The target is a ParB/Sulfiredoxin domain-containing protein from Pseudomonadota.

Target sequence: MQTIYTIHAPDSEKLEHVIAEMRERGAPTIRVVDCGDFFMALEGSHRVPAAAVLGITPTLVVLEQDDLVDADSLDWQDYLQAGQQYTAAELAGEVRGHGNCSYSFDKL

Starting minibinder sequence: SHHLKGMSPAGKREYIFERFIRHTLQFVKSVESTFHVYALFSKRNGGLSERQLREAIQNILNHIRDFRRKVEELLELLAQ

Here is the predicted structure of the unmutated complex.
């Protein structure tokens, strides 16, 4: 069992479109940060819940702790300082108190 | 934050109020979105499992916690 958090809830109309597209294309590939008890998705606020609804396990790309992420590349403006780079380890620390949506998946 | 430096007290209050509105609207949308996701689960499965219901409730609690934290930060900013 894998738990994946997303920081944003999906937009309902877009989620329906992503579900329809995913039926055709299969499992998404999602970049994640390892938070110990769960993974935090850097992307896929729609693809992760769509996969959960369809019972499809995403393929995870787990960042290494020292990998750098530009805050401006993420839709996390309420949680990160604009213009800064964060390590994956720093992102893991930032999101443990802020994970908003969780979805459970079977391991591949 | 950088936005408040050099700002008049009235400008600061206006900034904080606009952020409060945005956070509140985000919270409402997040709750609605969670209900939509679990309605889709229910439609596919002929109801919600215990695990899915627990996840839905926990996601709502997470939205509340996130909203509370954001609003508390605005109160702290107002006190500066």
């Amino acid at each position: 069992m894998q738990t994946i958090y997303t920081i944003h809830a999906p937009d309902s109309e877009k989620l329906e479109h992503v579900i329809a597209e995913m039926r055709e294309r299969g499992a998404p590939t999602i970049r994640v940060v390892d938070c110990g008890d769960f993974f935090m998705a850097l992307e896929g606020s729609h693809r992760v819940p769509a996969a959960a609804v369809l019972g499809i396990t995403p393929t995870l790309v787990v960042l290494e702790q020292d990998d750098l992420v530009d805050a401006d590349s993420l839709d996390w403006q309420d949680y990160l300082q604009a213009g800064q780079q964060y390590t994956a380890a720093e992102l893991a620390g930032e999101v443990r108190g802020h994970g908003n949506c969780s979805y459970s998946f079977d391991k591949l | 934050s950088h936005h408040l430096k050099g700002m008049s007290p009235a400008g600061k209050r206006e900034y904080i109020f606009e952020r409060f509105i945005r956070h509140t609207l985000q919270f409402v949308k997040s709750v609605e979105s969670t209900f939509h996701v679990y309605a889709l689960f229910s439609k596919r499965n002929g109801g919600l499992s215990e695990r899915q219901l627990r996840e839905a409730i926990q996601n709502i609690l997470n939205h509340i916690r996130d909203f509370r934290r954001k609003v508390e930060e605005l109160l702290e900013l107002l006190a500066q």

All structures and binding outcomes here are computational predictions, and none has been measured.

What does H63Y do in the binder's second helix?

H63Y performs about as well in silico as the starting design, which remains the parent sequence for the next mutant. Binder H63 rests against target N100, whereas the larger tyrosine lies against target G99 and C101. Binder N62 and D66 gain hydrogen bonds to the target backbone but stop packing against N100, so the gains and losses may cancel.

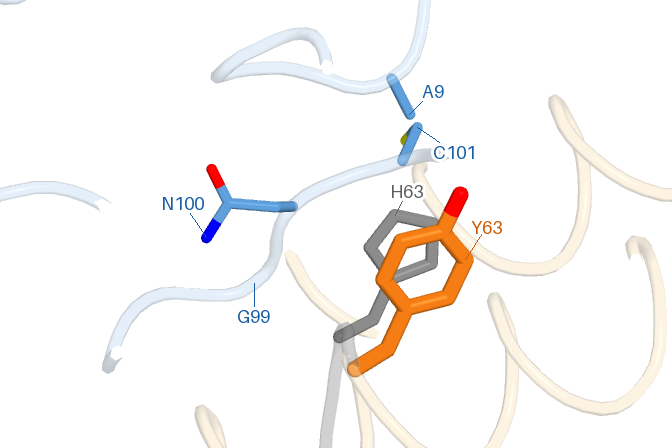
H63Y beside target A9, G99, N100 and C101, with the old side chain in gray, the new one in orange and the target's residues in blue. The close-ups each come from a single predicted structure, whose polar contacts are dashed; some don't hold up in repeat predictions, and the text doesn't count them.

How does S1N+H36F compare with the parent sequence?

S1N+H36F leaves the modelled interaction essentially unchanged and is not kept. Binder position 1 makes no lasting contact in either form. In the first helix, F36 keeps the histidine's packing against target S12 and E16 and adds L15, but cannot hydrogen bond to E16. The salt bridge from binder R22 to target D78 also disappears. Extra nonpolar contact may offset these polar losses.

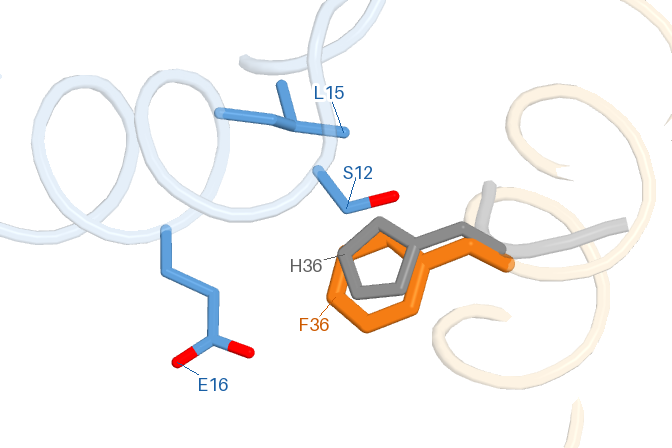
H36F alongside target S12, L15 and E16.

What happens when Q26E adds a negative charge to the first helix?

Q26E is about level with the parent sequence in silico and is set aside. Binder Q26 only grazes target D78, and glutamate puts a like charge near that aspartate. Repulsion might be expected, but a flexible side chain with so little contact may be able to accommodate it.

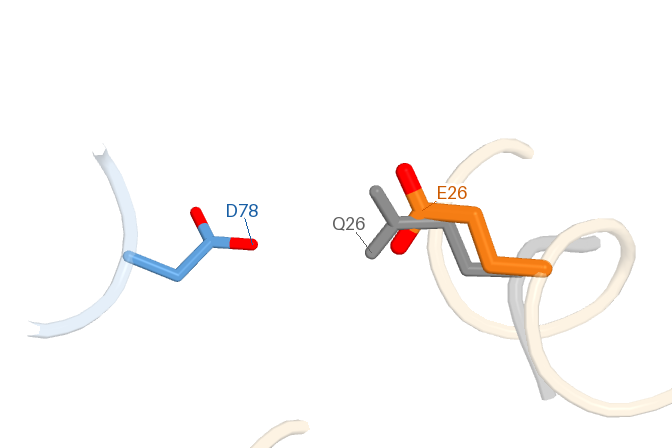
Q26E near target D78.

How does the mutant R22L+S33Y+R44H fare?

It underperforms by a wide margin in silico and is dropped. In the parent's first helix, R22 forms a salt bridge with target D78, while S33 and R44 hydrogen bond to the backbone of target P10 and V53, respectively. The mutant cannot be placed reliably on the target, so its contacts are unknown. Losing the salt bridge or crowding P10 with tyrosine could matter, but no single mutation can be blamed.

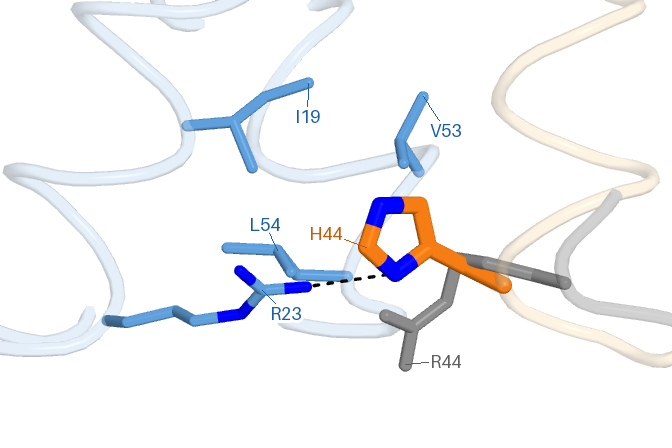
R44H with target I19, R23, V53 and L54.

What does S1N do on its own?

With S1N, the modelled interaction is about as strong as before, and the parent sequence stands. Neither serine nor asparagine at the binder's N-terminus engages the target steadily. Elsewhere, binder R65 picks up hydrogen bonds to the backbone of target G97 and G99, with no evident benefit in this mutant.

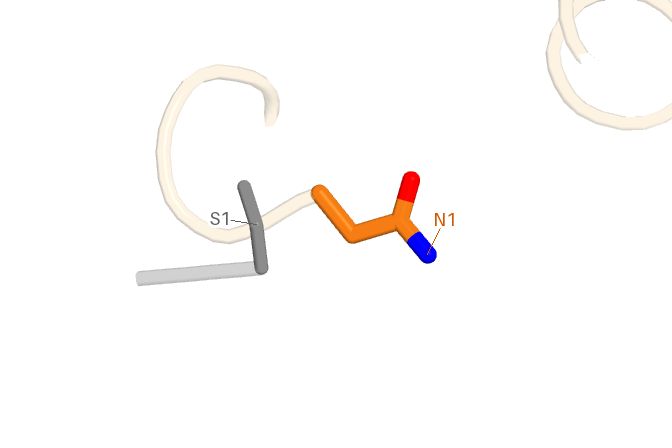
S1N, with no target residue near enough to draw.

What comes of S30Y in the first helix?

S30Y makes the modelled interaction much stronger, and this mutant becomes the parent sequence. Binder S30 scarcely reaches target A9. Tyrosine packs against target H8, A9 and N100 and hydrogen bonds to H8, while binder H63 gains a hydrogen bond to target N100. The ring appears to fill space that serine left empty, linking two target loops while offering a polar group to the histidine.

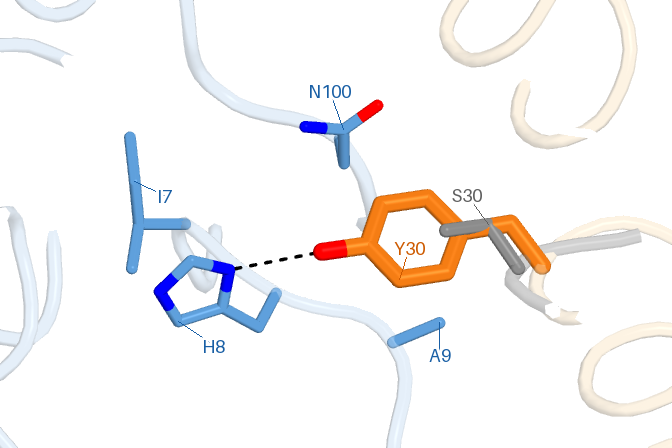
S30Y among target I7, H8, A9 and N100.

Where does V28P+R44E stand against the parent sequence?

V28P+R44E outperforms it in silico, and both mutations are carried forward. Binder R44 hydrogen bonds to the backbone of target V53 and L54. Glutamate gives up those bonds, but forms a salt bridge with target R23 and packs against V53. Matching the target's positive charge is a plausible source of the gain. Binder position 28 has no steady contact before or after, and since proline usually strains a helix, its retention is no evidence that it helps.

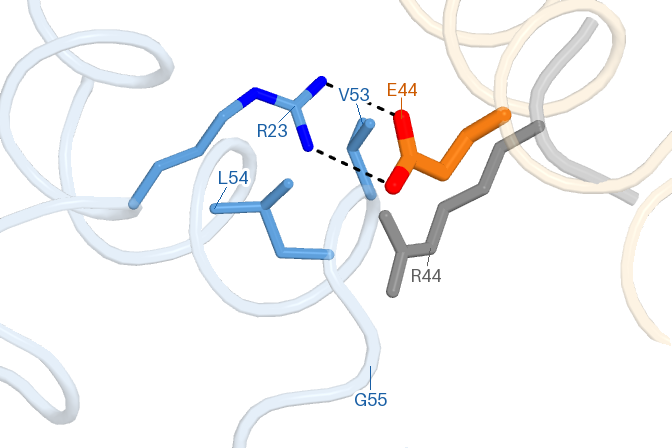
R44E next to target R23, V53, L54 and G55.

What is the effect of R22H+E55L?

The modelled interaction gets far weaker with R22H+E55L, so neither mutation is kept. Binder R22's salt bridge with target D78 gives way to a glancing touch from histidine. In the second helix, E55 hydrogen bonds to the backbone and side chain of target S104, which the nonpolar leucine merely brushes. Both mutations remove polar contacts, and their separate costs are unknown.

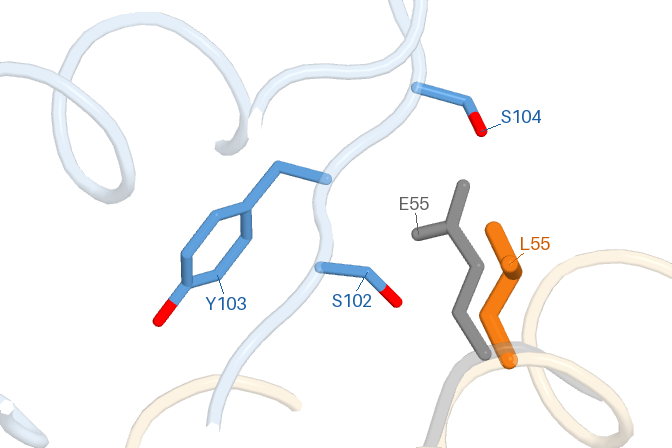
E55L facing target S102, Y103 and S104.

And F17R+G47S+A56F?

This mutant outperforms the parent sequence in silico and takes its place. The mutations lie in the binder's first helix, connecting loop and second helix, respectively, and none of these positions contacts the target consistently before or after. Binder L40 regains packing against target E16, while binder R65 loses packing against target H98. The contacts do not explain the improvement.

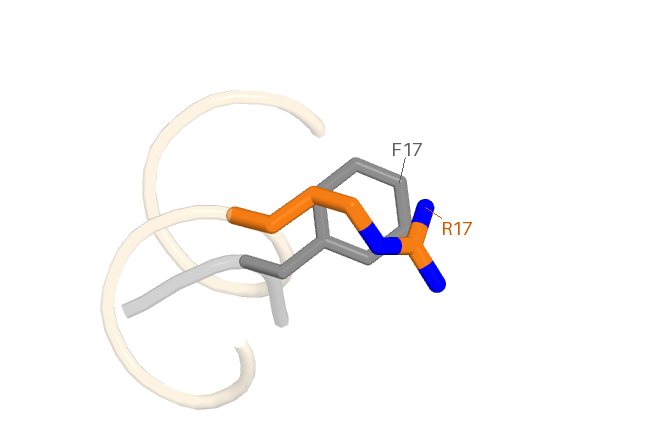
F17R, with no target residue within drawing range.

What if E44R restores the original arginine?

E44R weakens the modelled interaction, so E44 stays. Arginine recovers its hydrogen bonds to the backbone of target V53 and L54 but forfeits the salt bridge with target R23. Binder V37 and L40 also lose their packing against target P10 and L15, respectively. Because binder P28 is still present, this reversal isolates position 44 and supports the inference that a negative charge suits the site.

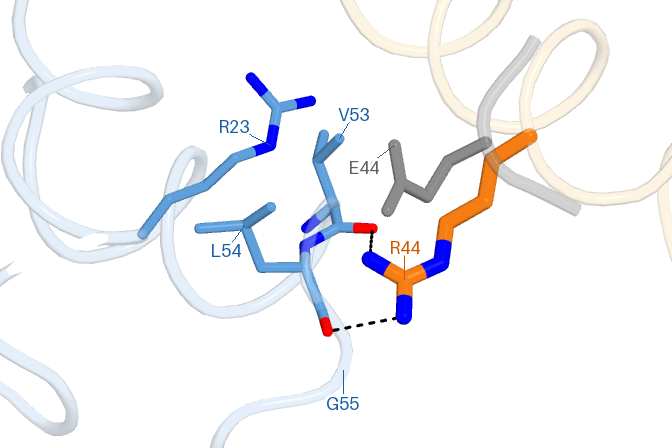
E44R next to target R23, V53, L54 and G55.

How does the interface respond to L40Y?

L40Y underperforms in silico, and leucine is retained. From the first helix, binder L40 nestles against target L15, E16 and V53. Tyrosine keeps E16 and V53 but trades L15 for I19, and neighboring binder residues V37 and E44 lose their packing against target P10 and V53. The bulkier, more polar side chain probably fits this patch less well and unsettles the contacts around it.

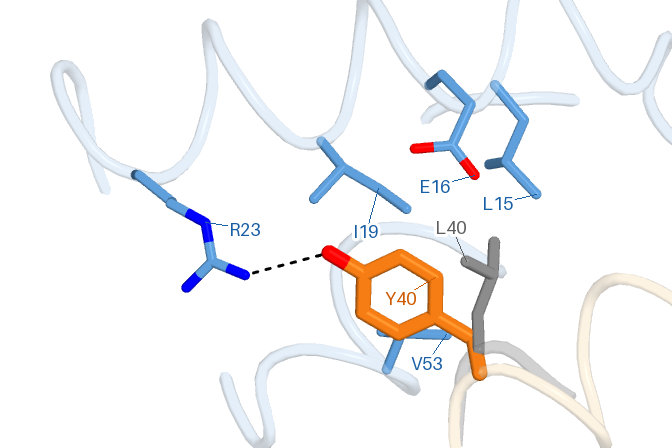
L40Y amid target L15, E16, I19, R23 and V53.

What does S1A do at the binder's N-terminus?

S1A makes no appreciable difference in silico and is not adopted. Alanine, like serine and asparagine before it, finds no steady partner on the target, which suggests that this position has little bearing on the interface.

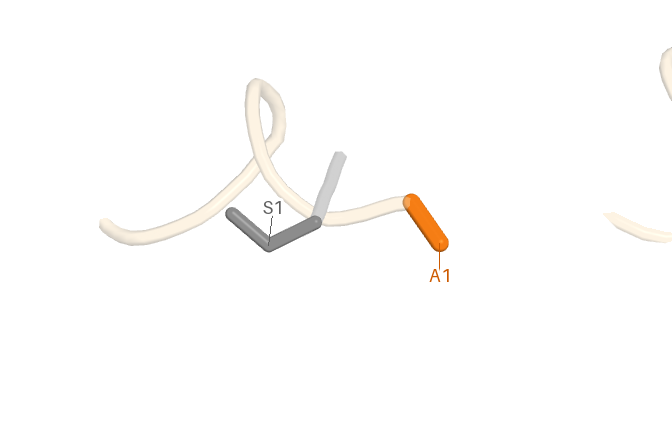
S1A, with the old binder laid onto the new pose and no target residue close enough to show.

How does Y30Q perform?

The modelled interaction gets weaker with Y30Q, and the parent sequence keeps tyrosine. Glutamine still packs against target A9, but loses the hydrogen bond to H8 and the packing against H8 and N100. Binder H63 also stops hydrogen bonding to target N100. A flexible polar side chain apparently cannot replace the broad ring, which may also help hold that target loop against the second helix.

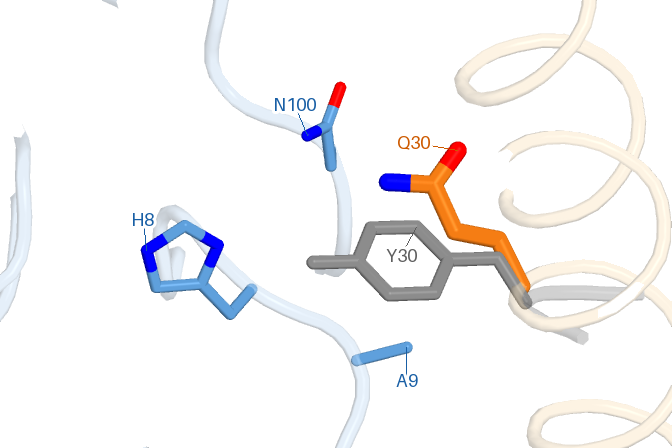
Y30Q with target H8, A9 and N100.

What follows from H23Y+S33L+R51E?

The mutant underperforms severely in silico and is discarded. In the parent sequence, H23 lies against target D78, S33 hydrogen bonds to the backbone of target P10, and R51 packs against target M1 and S104 while forming a salt bridge with D106. The mutant's position on the target is too uncertain to reveal new contacts. Leucine cannot supply serine's side-chain hydrogen bond, and glutamate could repel D106, but either explanation is conjecture.

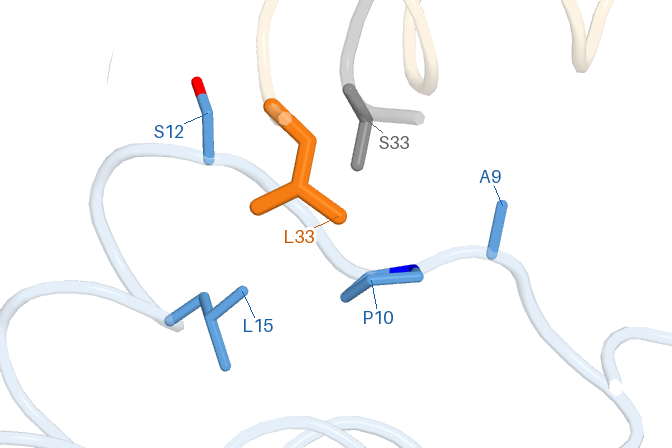
S33L near target A9, P10, S12 and L15.

What about Y38N+R51Q?

Y38N+R51Q gives a weaker modelled interaction and is not carried forward. Binder Y38 lightly touches target S102 and Y103, whereas the shorter asparagine has no steady contact. Binder Q51 still meets target M1, but lacks arginine's packing against S104 and its salt bridge with D106. The lost charge pair is a plausible cause, although removing the aromatic ring may contribute too.

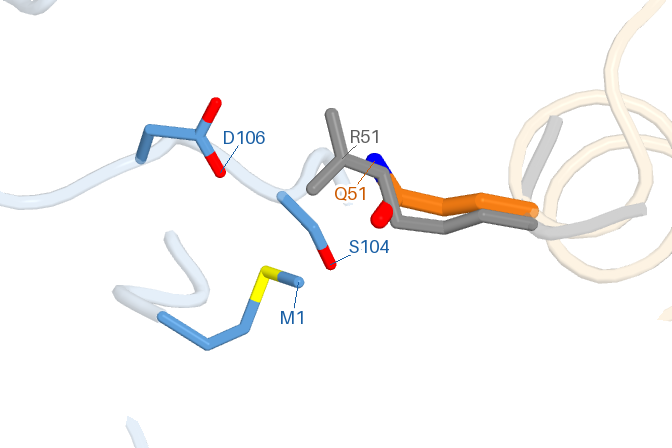
R51Q beside target M1, S104 and D106.

How does S1N+Y30S+R65K measure up?

It greatly underperforms the parent sequence in silico and is rejected. Binder position 1 again makes no lasting contact. Serine at position 30 only skims target A9, giving up tyrosine's contacts with H8 and N100. In the second helix, R65 hydrogen bonds to the backbone of target G97 and G99, while lysine finds no steady partner. The earlier S30Y result points to the loss of tyrosine as a major cause, leaving the share of R65K uncertain.

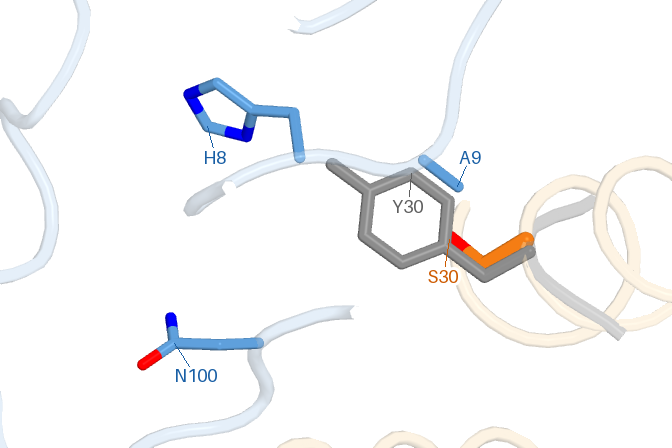
Y30S with target H8, A9 and N100.

What happens with N62G+H63W+D66S in the second helix?

The modelled interaction gets weaker, and the parent sequence is unchanged. Binder N62, H63 and D66 all pack against target N100, and H63 and D66 hydrogen bond to it. In the mutant, G62 makes only faint contact, and S66 keeps just a hydrogen bond to target Y79. Binder W63 spreads across target I7, H8, A9, N100 and C101, while binder Y30 loses its packing against N100. The added surface seemingly fails to make up for the lost polar network, and glycine may also loosen the helix.

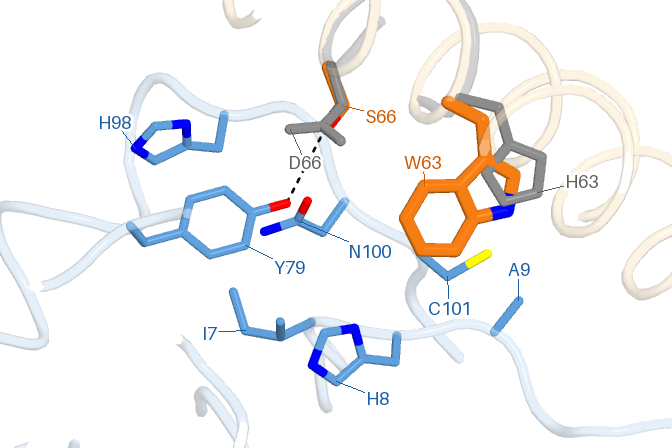
H63W+D66S among target I7, H8, A9, Y79, H98, N100 and C101.

What is the result of Y30M+R65K?

Y30M+R65K makes the modelled interaction much weaker and is not kept. Binder M30 packs against target A9 and N100 but loses tyrosine's contacts with H8. Binder K65 again lacks arginine's hydrogen bonds to the backbone of target G97 and G99. Both mutants containing R65K fall far behind, hinting that arginine's broad hydrogen-bonding group matters, but both also replace Y30, so the effects cannot be separated.

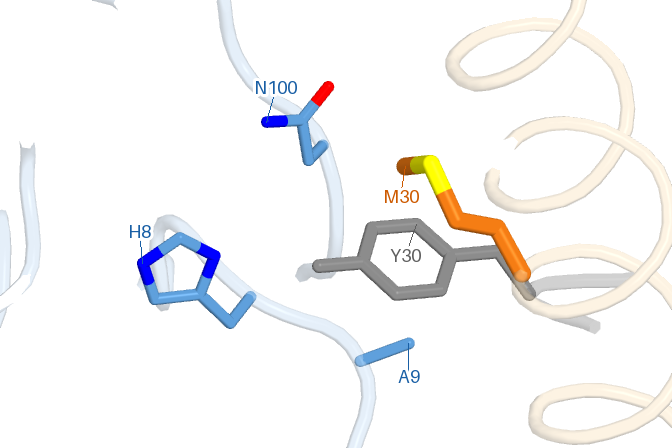
Y30M with target H8, A9 and N100.

Which design does best overall?

The design carrying F17R+V28P+S30Y+R44E+G47S+A56F does. It far outperforms the starting sequence in silico, and its interface is predicted with confidence.

Final sequence: SHHLKGMSPAGKREYIRERFIRHTLQFPKYVESTFHVYALFSKENGSLSERQLREFIQNILNHIRDFRRKVEELLELLAQ

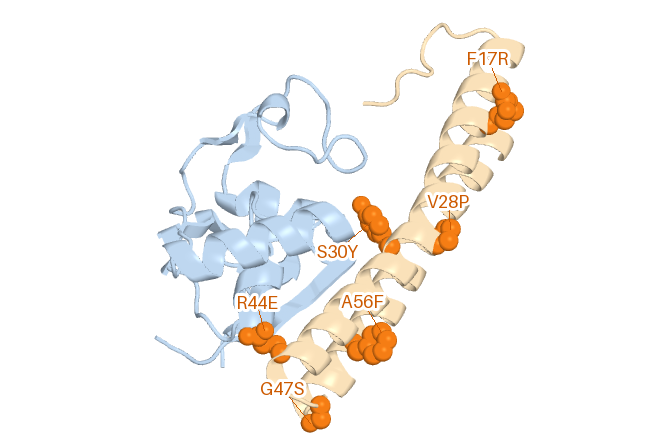
The whole final complex, with the target in pale blue, the binder in pale orange and the side chains that differ from the start as orange spheres.

What does this target want from a binder?

The predictions favor tyrosine at binder position 30, spanning target H8, A9 and N100. They also favor leucine over tyrosine at position 40, against target L15, E16 and V53, and glutamate over arginine at position 44, opposite target R23. Single mutations support each of these preferences.

Combined mutants give less direct support for a surrounding set of polar contacts. They favor arginine at binder positions 22 and 51 for target D78 and D106, glutamate at 55 for target S104, and a small hydrogen-bonding serine at 33 for the backbone of target P10. Along the target loop from G97 to N100, they favor keeping binder N62, H63, R65 and D66.

Binder position 1 tolerates the changes tried, as do 26 with glutamate, 36 with phenylalanine and 63 with tyrosine. The predictions argue against removing the ring at 30, placing a positive charge beside target R23, and giving up several salt bridges or hydrogen bonds at once in exchange for bulk.